The two sequences come first, since every residue named below is numbered along one of them.

Target, a BTB domain-containing protein from Microctonus: MIVIDEKEIPVHKIILAAYSPVFLAMFKAGMTESTNKRIVVADIEVDIMEKVVEFMYTGTINPVFEYDVLLSILKVADKYEIKDLKGLCEEKLSEKITIENVFEILEKNSLYGGPLLTKSVLYFMVKNKSSIIELEDFKDFYRRKPELLSDFFIYSIAADKGNL

Binder, the starting minibinder of 65 residues: MKKEAKIYIKAFKEADEEQKKIMVKEFIKNFSELLDSGDGDNDEIIEMYIEVFVEVLEYIISKNN

Predicted structure:
Amino acid sequence: MIVIDEKEIPVHKIILAAYSPVFLAMFKAGMTESTNKRIVVADIEVDIMEKVVEFMYTGTINPVFEYDVLLSILKVADKYEIKDLKGLCEEKLSEKITIENVFEILEKNSLYGGPLLTKSVLYFMVKNKSSIIELEDFKDFYRRKPELLSDFFIYSIAADKGNL
Amino acid sequence: MKKEAKIYIKAFKEADEEQKKIMVKEFIKNFSELLDSGDGDNDEIIEMYIEVFVEVLEYIISKNN
Repeated sequence: MIVIDEKEIPVHKIILAAYSPVFLAMFKAGMTESTNKRIVVADIEVDIMEKVVEFMYTGTINPVFEYDVLLSILKVADKYEIKDLKGLCEEKLSEKITIENVFEILEKNSLYGGPLLTKSVLYFMVKNKSSIIELEDFKDFYRRKPELLSDFFIYSIAADKGNL
Repeated sequence: MKKEAKIYIKAFKEADEEQKKIMVKEFIKNFSELLDSGDGDNDEIIEMYIEVFVEVLEYIISKNN
């Protein structure tokens, strides 16, 4: 059982441990104690955790999930080290990159992303660099997080000489 | 624009591709460290980094035309 506030999500320990090294480690730490039937989770929406558990049993995620749902699932998949789910979320998010959301994706990717989403954001930014530099969101972003723009600049230099 | 910024931008334009990449990496590292330091009252220095950032990027993009 995963417990979030008052709501219970039924799940088998063997399934959690199979997909998540973090849950496996929790169970190993508690195996000498008598009371590890319930896992209390306080920082995750019940709806999001239900989607994560559904992935563990089905191996898929709903292809119509909205951008903000995918980001929430990505954060949970990173927290519990569910690599297959994380990769699926990165793939789906890569399909949803826009001028309006690229800086949010860049920032969230630095926190809980991986190599697939990193590559996708970089290619999108370099391909759209003339539009991106005119955005107020870009100007605000480099005042806050210039370190996240290093590869964008570097790959834009290389693009002067050919395709990227 | 500050004298230091103009010197940097001139050096960037004259540098070869590999040198440009090194200069960008060091510039961004220094700017990030400045922001993290929390000095608070160095708004003028921060504005200089922003001006250089914008000018360098505009230069890179103009070279694609």

BTB domains are well known for mediating contacts between proteins. The site here is a run of helices near the end of the target chain, closing in a loop. It has two characters. One is greasy: I133, F138, Y142, P146, L149, F152, F153, I154 and I157. The other is charged: K129, K139, R143 and R144 are basic, while E147 and D160 are acidic.

The binder meets it mostly with helices 2 and 3, plus F12 from helix 1. On helix 3, L57 sits among the target's I133, F138, F152 and F153, F53 lies close by, and E47 forms a salt bridge with the target's R143. On helix 2, K20, K21 and K25 lay their long chains against the target's I154 and I157, while F31 and L35 rest on its P146.

Nobody has measured binding here: the structures and the outcomes alike come from a computer model's predictions.

## Round 1: helix 2 and the acid at 47

Tag the K21->P + L35->K + E47->R variant with one of: better, worse, tie.

Prediction: Worse. The starting design remains the best design so far. Before the change, K21 touches the target's I154, L35 its P146, and E47 pairs with its R143. Afterward the model settles on no clear pose, so no new contacts can be read. A likely contributor is charge: R47 would set positive against positive at R143. The three replacements cannot be separated.

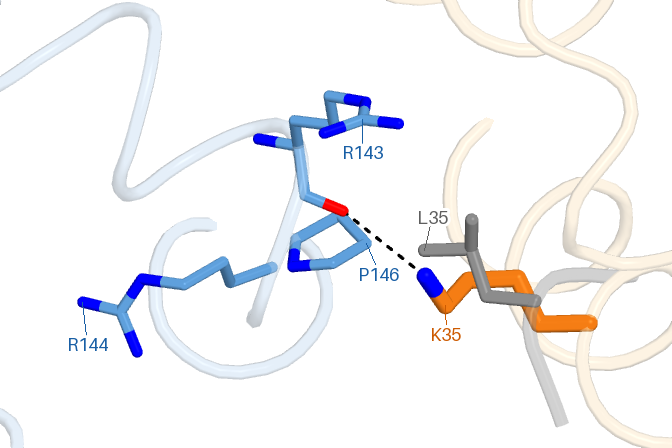
L35->K beside the target's R143, R144 and P146, with the old side chain gray, the new one orange and the target's residues blue. These views use one predicted model apiece and draw its polar contacts as dashes; a bond that most other predictions lack is treated as absent in the text.

## Round 2: methionine at 31 and 47

Might the F31->M + E47->M variant be expected to bind the target more poorly?

Prediction: Yes, much poorer binding is expected, and the starting design is kept. F31 had rested on the target's P146 and E47 had paired with its R143; the variant gives no dependable pose to compare. Methionine carries no charge, so M47 cannot keep the salt bridge, which may be part of the loss. How much belongs to M31 stays open.

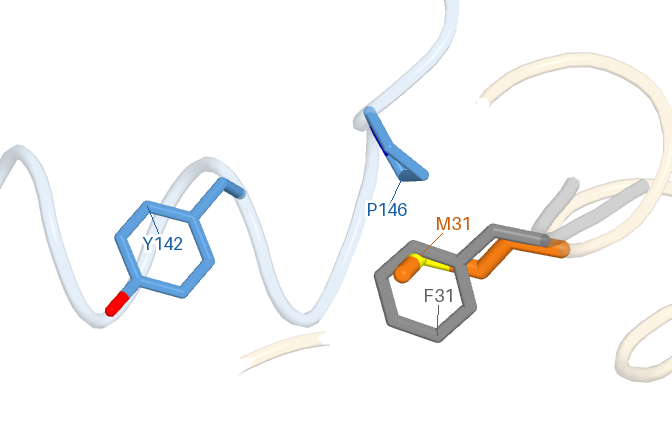
F31->M near the target's Y142 and P146, laid onto the earlier design's pose.

## Round 3: both ends of the helix pair

Is K20->L + F31->L + K63->D expected to be affinity-enhancing or affinity-reducing?

Prediction: Expected to be reducing. The starting design still leads. K20 had lain on the target's I157 and F31 on its P146, while K63 only grazed its D160. The new pose is too uncertain to read. One plausible cost is D63, which would bring an acid near the acidic D160, though either leucine could matter as well.

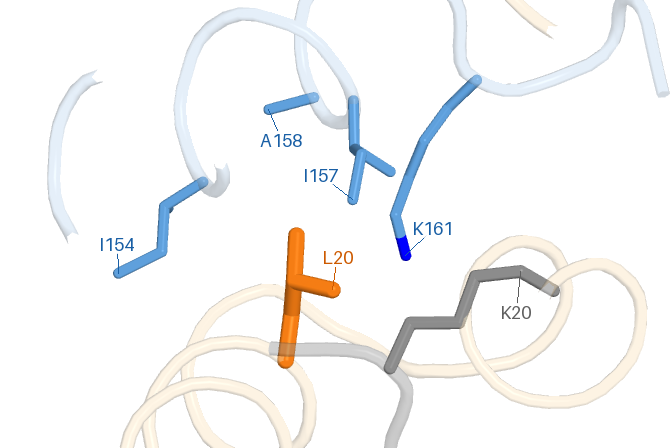
K20->L near the target's I154, I157, A158 and K161.

## Round 4: four charged or polar positions

Tag the E17->D + K21->Q + K25->E + K63->E variant: better, worse or tie?

Prediction: Worse, so nothing is carried forward. K21 and K25 had both packed against the target's I154; E17 and K63 made only marginal contacts. Again the model offers no trustworthy pose. As in the previous round, an acid at 63 would face the target's acidic D160, a possible reason, but four replacements arrive together and none can be blamed alone.

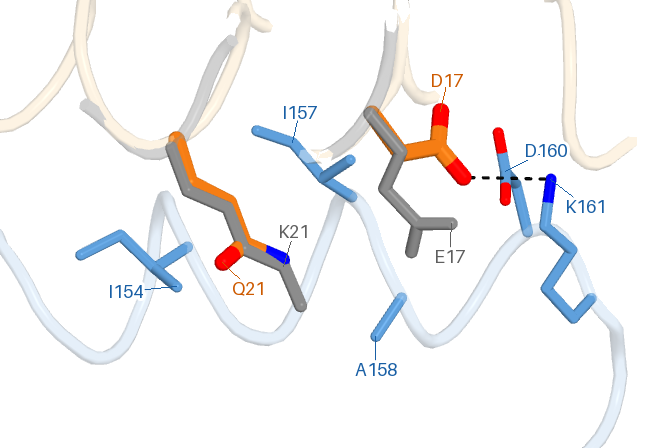
K21->Q and E17->D near the target's I154, I157, A158, D160 and K161.

## Round 5: tyrosine at 31, glutamine at 64

Might the E17->D + F31->Y + I50->V + N64->Q variant be expected to bind more poorly?

Prediction: No; it should bind better. All four replacements go into the best design so far. Y31 still rests on the target's P146, now also touches Y142, and its side chain hydrogen-bonds to the backbone of R143. Q64 trades N64's hydrogen bond to D160 for bonds to K129 and the backbone of S156. D17 packs on I157, and V50 keeps I50's contacts with Y142 and R143. There is a price: S32 loses its hydrogen bond to the target's E147. A fair inference is that tyrosine's hydroxyl helps by adding a polar contact to a greasy one, but the gain belongs to the set.

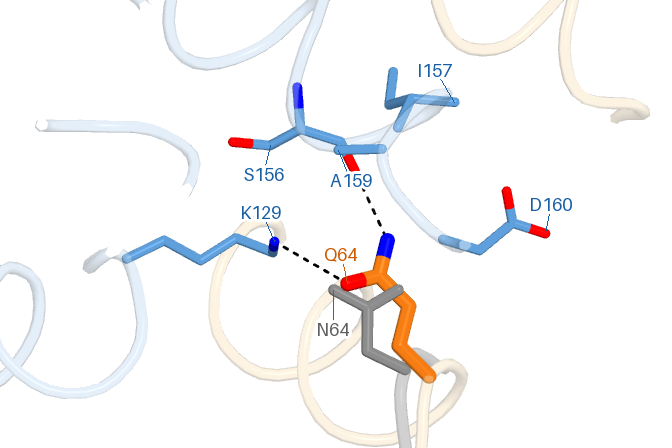
N64->Q near the target's K129, S156, I157, A159 and D160.

## Round 6: three sites along helix 3

Is D17->E + E47->L + F53->L + I61->H expected to be affinity-enhancing or affinity-reducing?

Prediction: Expected to be strongly reducing. The round 5 design stays in front. The starting contacts are D17 on the target's I157, E47 paired with R143, F53 among F138, Y142, L149 and F153, and I61 on K129 and I133. None can be followed into the variant, whose pose is unclear. L47 has no charge to offer R143, a probable cost, with three other suspects beside it.

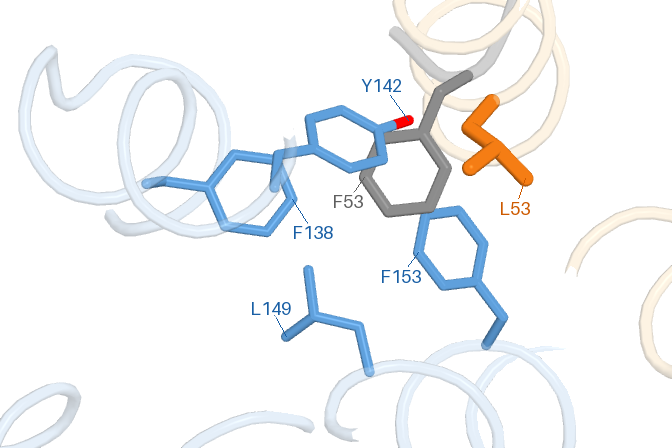
F53->L among the target's F138, Y142, L149 and F153.

## Round 7: serine at 28, tryptophan at 53

Tag the I28->S + F53->W variant with better, worse or tie.

Prediction: Worse, and by a wide margin; the round 5 design stands. I28 had packed on the target's P146 and S150, and F53 on F138, Y142, L149 and F153. No reliable arrangement replaces them. Serine is smaller and more polar than isoleucine, so it probably gives P146 less greasy surface. Whether W53 also hurts cannot be told from this pair.

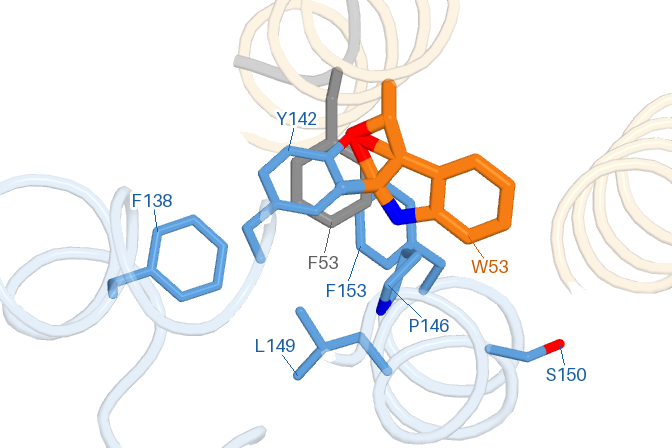
F53->W near the target's F138, Y142, P146, L149, S150 and F153.

## Round 8: the greasy face of helix 3

Might the K21->M + F53->Y + V56->N + L57->F variant be expected to bind the target more poorly?

Prediction: Yes, far poorer binding is expected, and the round 5 design is retained. Three of these positions meet the target's F153: F53, V56 and L57. K21 lies on I154 and I157. The model loses its confidence in the pose once all four change. Asparagine is polar where valine is greasy, so N56 is a reasonable suspect against F153, though not an isolated one.

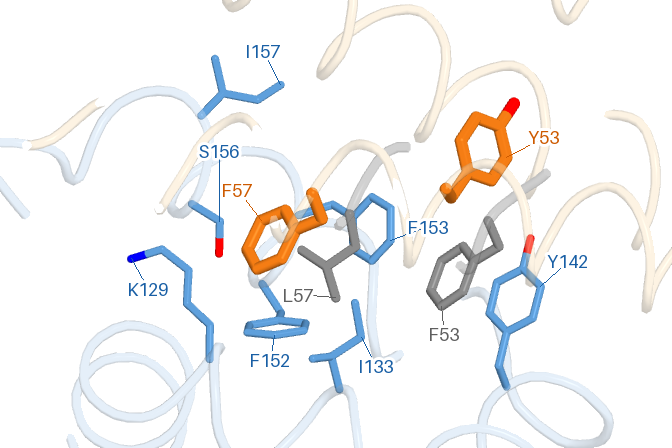
L57->F and F53->Y near the target's K129, I133, Y142, F152, F153, S156 and I157, laid onto the earlier design's pose.

## Round 9: alanine at 57

Is F12->K + L35->F + I46->L + L57->A expected to be affinity-enhancing or affinity-reducing?

Prediction: Expected to be reducing, and heavily. The best design so far does not change. L57 had touched four of the target's greasy residues, I133, F138, F152 and F153; F12 had sat on I157, L35 on P146 and I46 on R143. The variant's contacts cannot be read. Alanine is much smaller than leucine, so A57 would likely fill less of that greasy patch, but F12->K alters a greasy contact too.

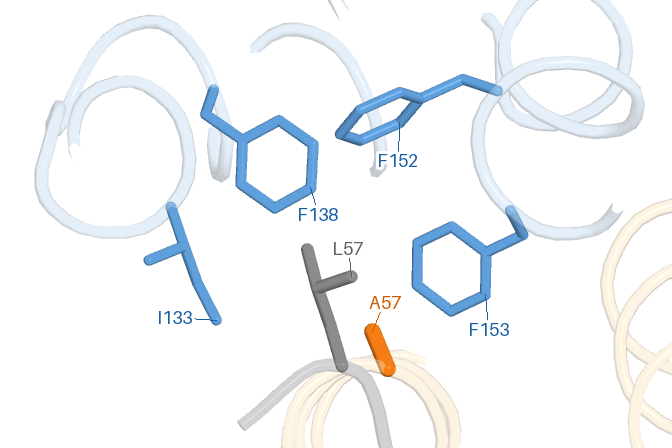
L57->A near the target's I133, F138, F152 and F153, laid onto the earlier design's pose.

## Round 10: aspartate at 18, threonine at 60

Tag the E18->D + I60->T variant: better, worse or tie?

Prediction: Better. Both replacements are carried forward. Position 18 has no steady contact with the target before or after. I60 had packed on the target's S156 and I157; T60 packs on F153 and I157 instead. Nearby, F12 gains F153 and I28 gains Y142. These shifts are small, and they do not clearly explain the improvement or say which replacement earns it.

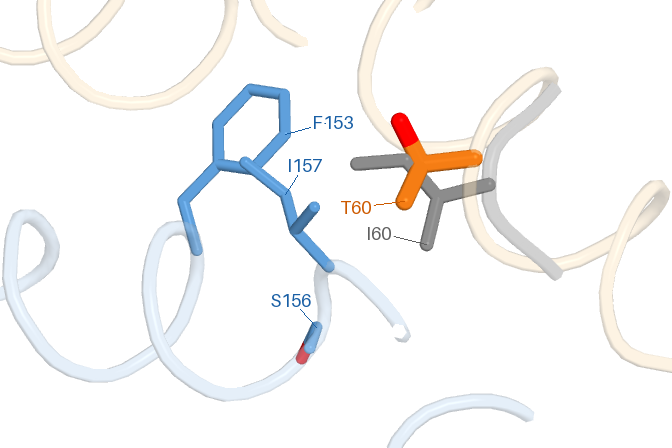
I60->T near the target's F153, S156 and I157.

## Round 11: leucine at 53, in company

Might the Y31->F + S37->T + F53->L + T60->I variant be expected to bind more poorly?

Prediction: No; binding should be similar, so the round 10 design is kept. F31 gives up tyrosine's hydrogen bond to the backbone of the target's R143 but still packs on Y142 and P146. L53 keeps Y142 and F153 while letting go of F138 and L149. I60 returns to S156 and I157, and position 37 touches nothing steadily. Phenylalanine lacks the hydroxyl, which accounts for the lost bond; the tie suggests that something else in the set makes up for it.

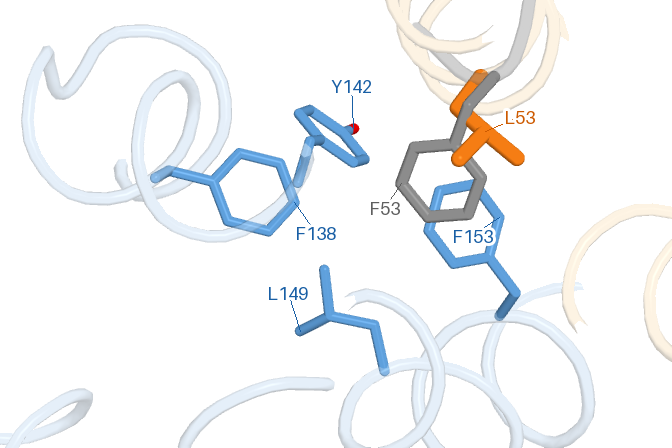
F53->L among the target's F138, Y142, L149 and F153.

## Round 12: leucine at 53, with a new partner

Is Y49->F + F53->L expected to be affinity-enhancing or affinity-reducing?

Prediction: Expected to be strongly reducing. The round 10 design holds its place. Y49 had only grazed the target's Y142, and F53 had packed on F138, Y142, L149 and F153. The same F53->L has just appeared in a tie, yet here the pose falls into doubt. The contacts do not explain the difference: Y49->F may be the trouble, or round 11's other replacements may have compensated.

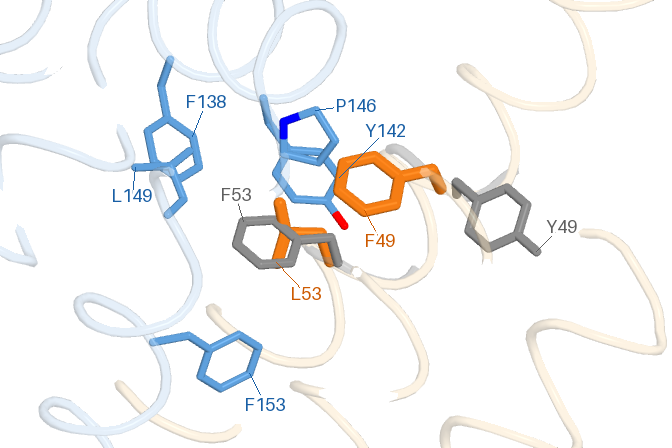
F53->L and Y49->F near the target's F138, Y142, P146, L149 and F153, laid onto the earlier design's pose.

## Round 13: valine at 21 and 57

Tag the K20->E + K21->V + Y31->F + L57->V variant with one of: better, worse, tie.

Prediction: Worse, by a large step; the round 10 design remains. K20 had brushed the target's I157, K21 had packed on I154 and I157, Y31 had bonded to the backbone of R143, and L57 had filled in against I133, F138 and F153. What follows is too uncertain to map. Valine is smaller than leucine, so V57 probably covers less. Y31->F, part of a tie earlier, is not an obvious culprit by itself.

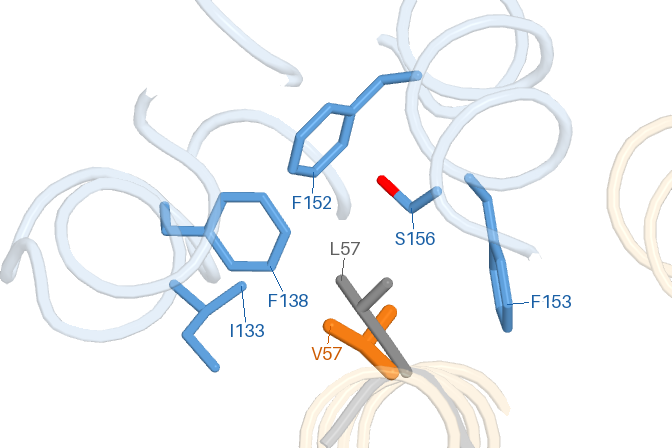
L57->V near the target's I133, F138, F152, F153 and S156, laid onto the earlier design's pose.

## Round 14: arginine at 64

Might the I28->L + Y31->L + Q64->R variant be expected to bind the target more poorly?

Prediction: Yes, much poorer binding is expected, and the round 10 design carries on. I28 had packed on the target's Y142, P146 and S150. Y31 and Q64 had each supplied hydrogen bonds, Q64 to K129 and to the backbone of S156. No firm pose shows what survives. Arginine is positive, as is K129, so R64 may repel where glutamine bonded; L31 also lacks a hydroxyl.

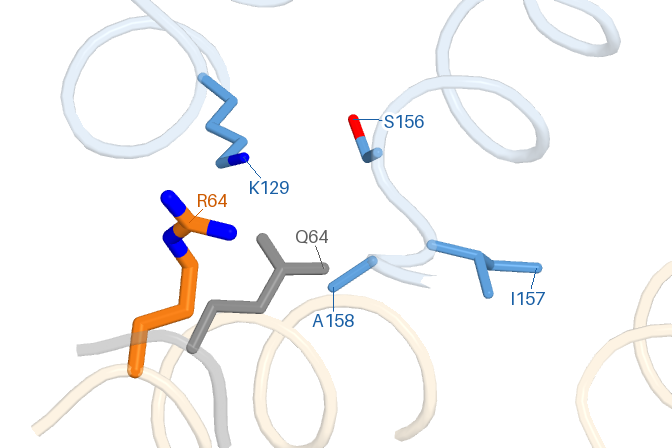
Q64->R near the target's K129, S156, I157 and A158, laid onto the earlier design's pose.

## Round 15: alanine at 53

Is A5->K + F53->A + T60->I expected to be affinity-enhancing or affinity-reducing?

Prediction: Expected to be enhancing. All three replacements join the best design so far. A53 keeps the target's Y142 and F153 but loses F138 and L149. I60 again packs on S156 and I157, while K5 has no steady target contact. I28 picks up F153, and V54 picks up I133. The contacts alone do not account for the gain; at most, they suggest that a large ring at 53 is not essential.

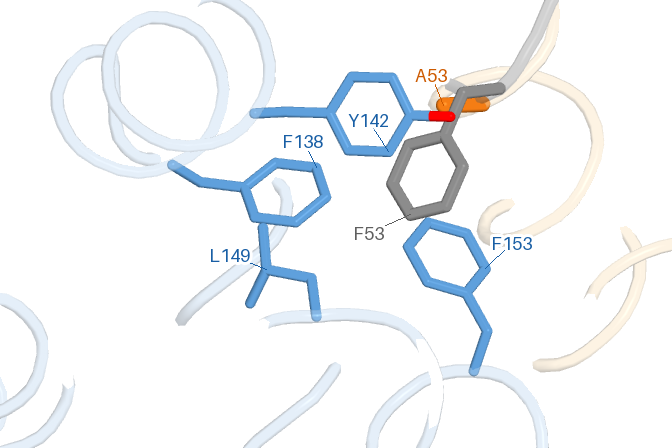
F53->A among the target's F138, Y142, L149 and F153.

## Round 16: larger side chains at 24 and 54

Tag the K20->L + V24->Y + V54->L variant: better, worse or tie?

Prediction: Worse. The round 15 design stays. This time the pose is readable. L20 still lies on the target's I157, Y24 keeps F153 and adds a hydrogen bond to Y142, and L54 adds F138 to I133 and K139. Against that, I28 loses S150 and F153. Perhaps the larger side chains disturb their neighbors; in any case, added contacts do not guarantee a better prediction.

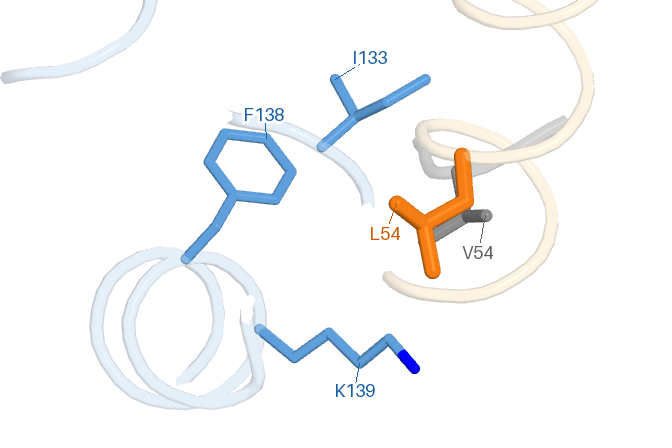
V54->L near the target's I133, F138 and K139.

## Round 17: tryptophan at 56

Might the K20->Y + K25->L + V56->W variant be expected to bind more poorly?

Prediction: Yes, far poorer binding is expected, and the round 15 design is kept. Y20 reaches the target's F153, I154 and I157 and bonds to the backbone of F153; L25 stays on I154. But W56 loses valine's contact with F153 and merely skims I157, D17 and K21 let go of I157, and Y31 no longer packs on R143. Tryptophan is far bulkier than valine, so it may not fit at 56, though the trio was never split.

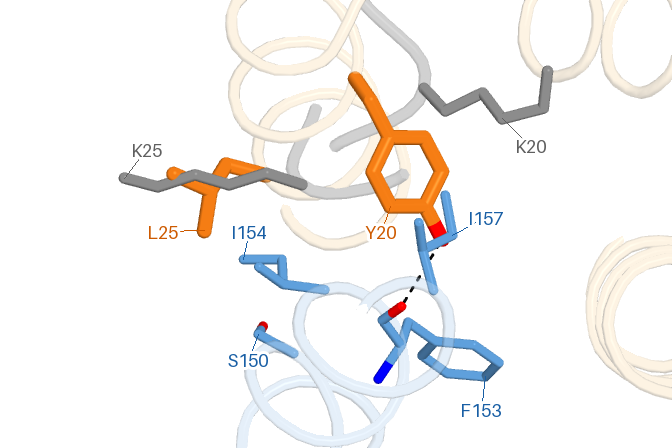
K20->Y and K25->L near the target's S150, F153, I154 and I157.

## Where the design ends up

The overall best is the round 15 design, predicted to be far better than the start. It differs by A5->K + E17->D + E18->D + F31->Y + I50->V + F53->A + N64->Q.

Final binder: MKKEKKIYIKAFKEADDDQKKIMVKEFIKNYSELLDSGDGDNDEIIEMYVEVAVEVLEYIISKQN

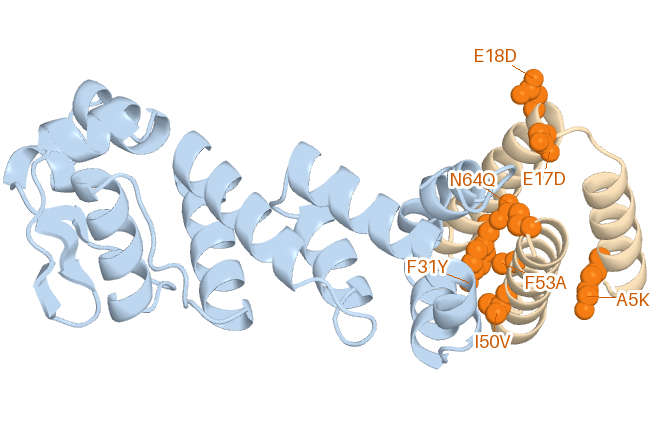
The whole final complex, with the target pale blue, the binder pale orange and the side chains that differ from the start shown as orange spheres.

## What does this target want from a binder?

The predictions favor a greasy helix 3 face of well-judged size. Leucine at 57 meets the target's I133, F138 and F152; phenylalanine, alanine and valine there all appear in large losses. Valine at 56 suits F153, while asparagine and tryptophan appear in losses. Position 53 is more forgiving: alanine is part of a gain and leucine of one tie, though leucine also appears in two losses. At 60, isoleucine and threonine both occur in improved designs.

Around that core, the predictions favor polar groups matched to their partners. Keep an acid at 47 for the target's R143, since arginine, methionine and leucine all sit in losing sets. Keep glutamine at 64 for K129 and S156, and avoid a positive charge there. Tyrosine at 31 joins greasy contact with a hydrogen bond; phenylalanine may sometimes serve, but methionine and leucine fare poorly in their sets.

On helix 2, favor lysines at 20, 21 and 25 along I154 and I157, isoleucine at 28, and leucine at 35 on P146. Be wary of acids at 63, near D160. Most of these replacements were tried in groups, so each lesson is a lead to test singly, not a settled rule.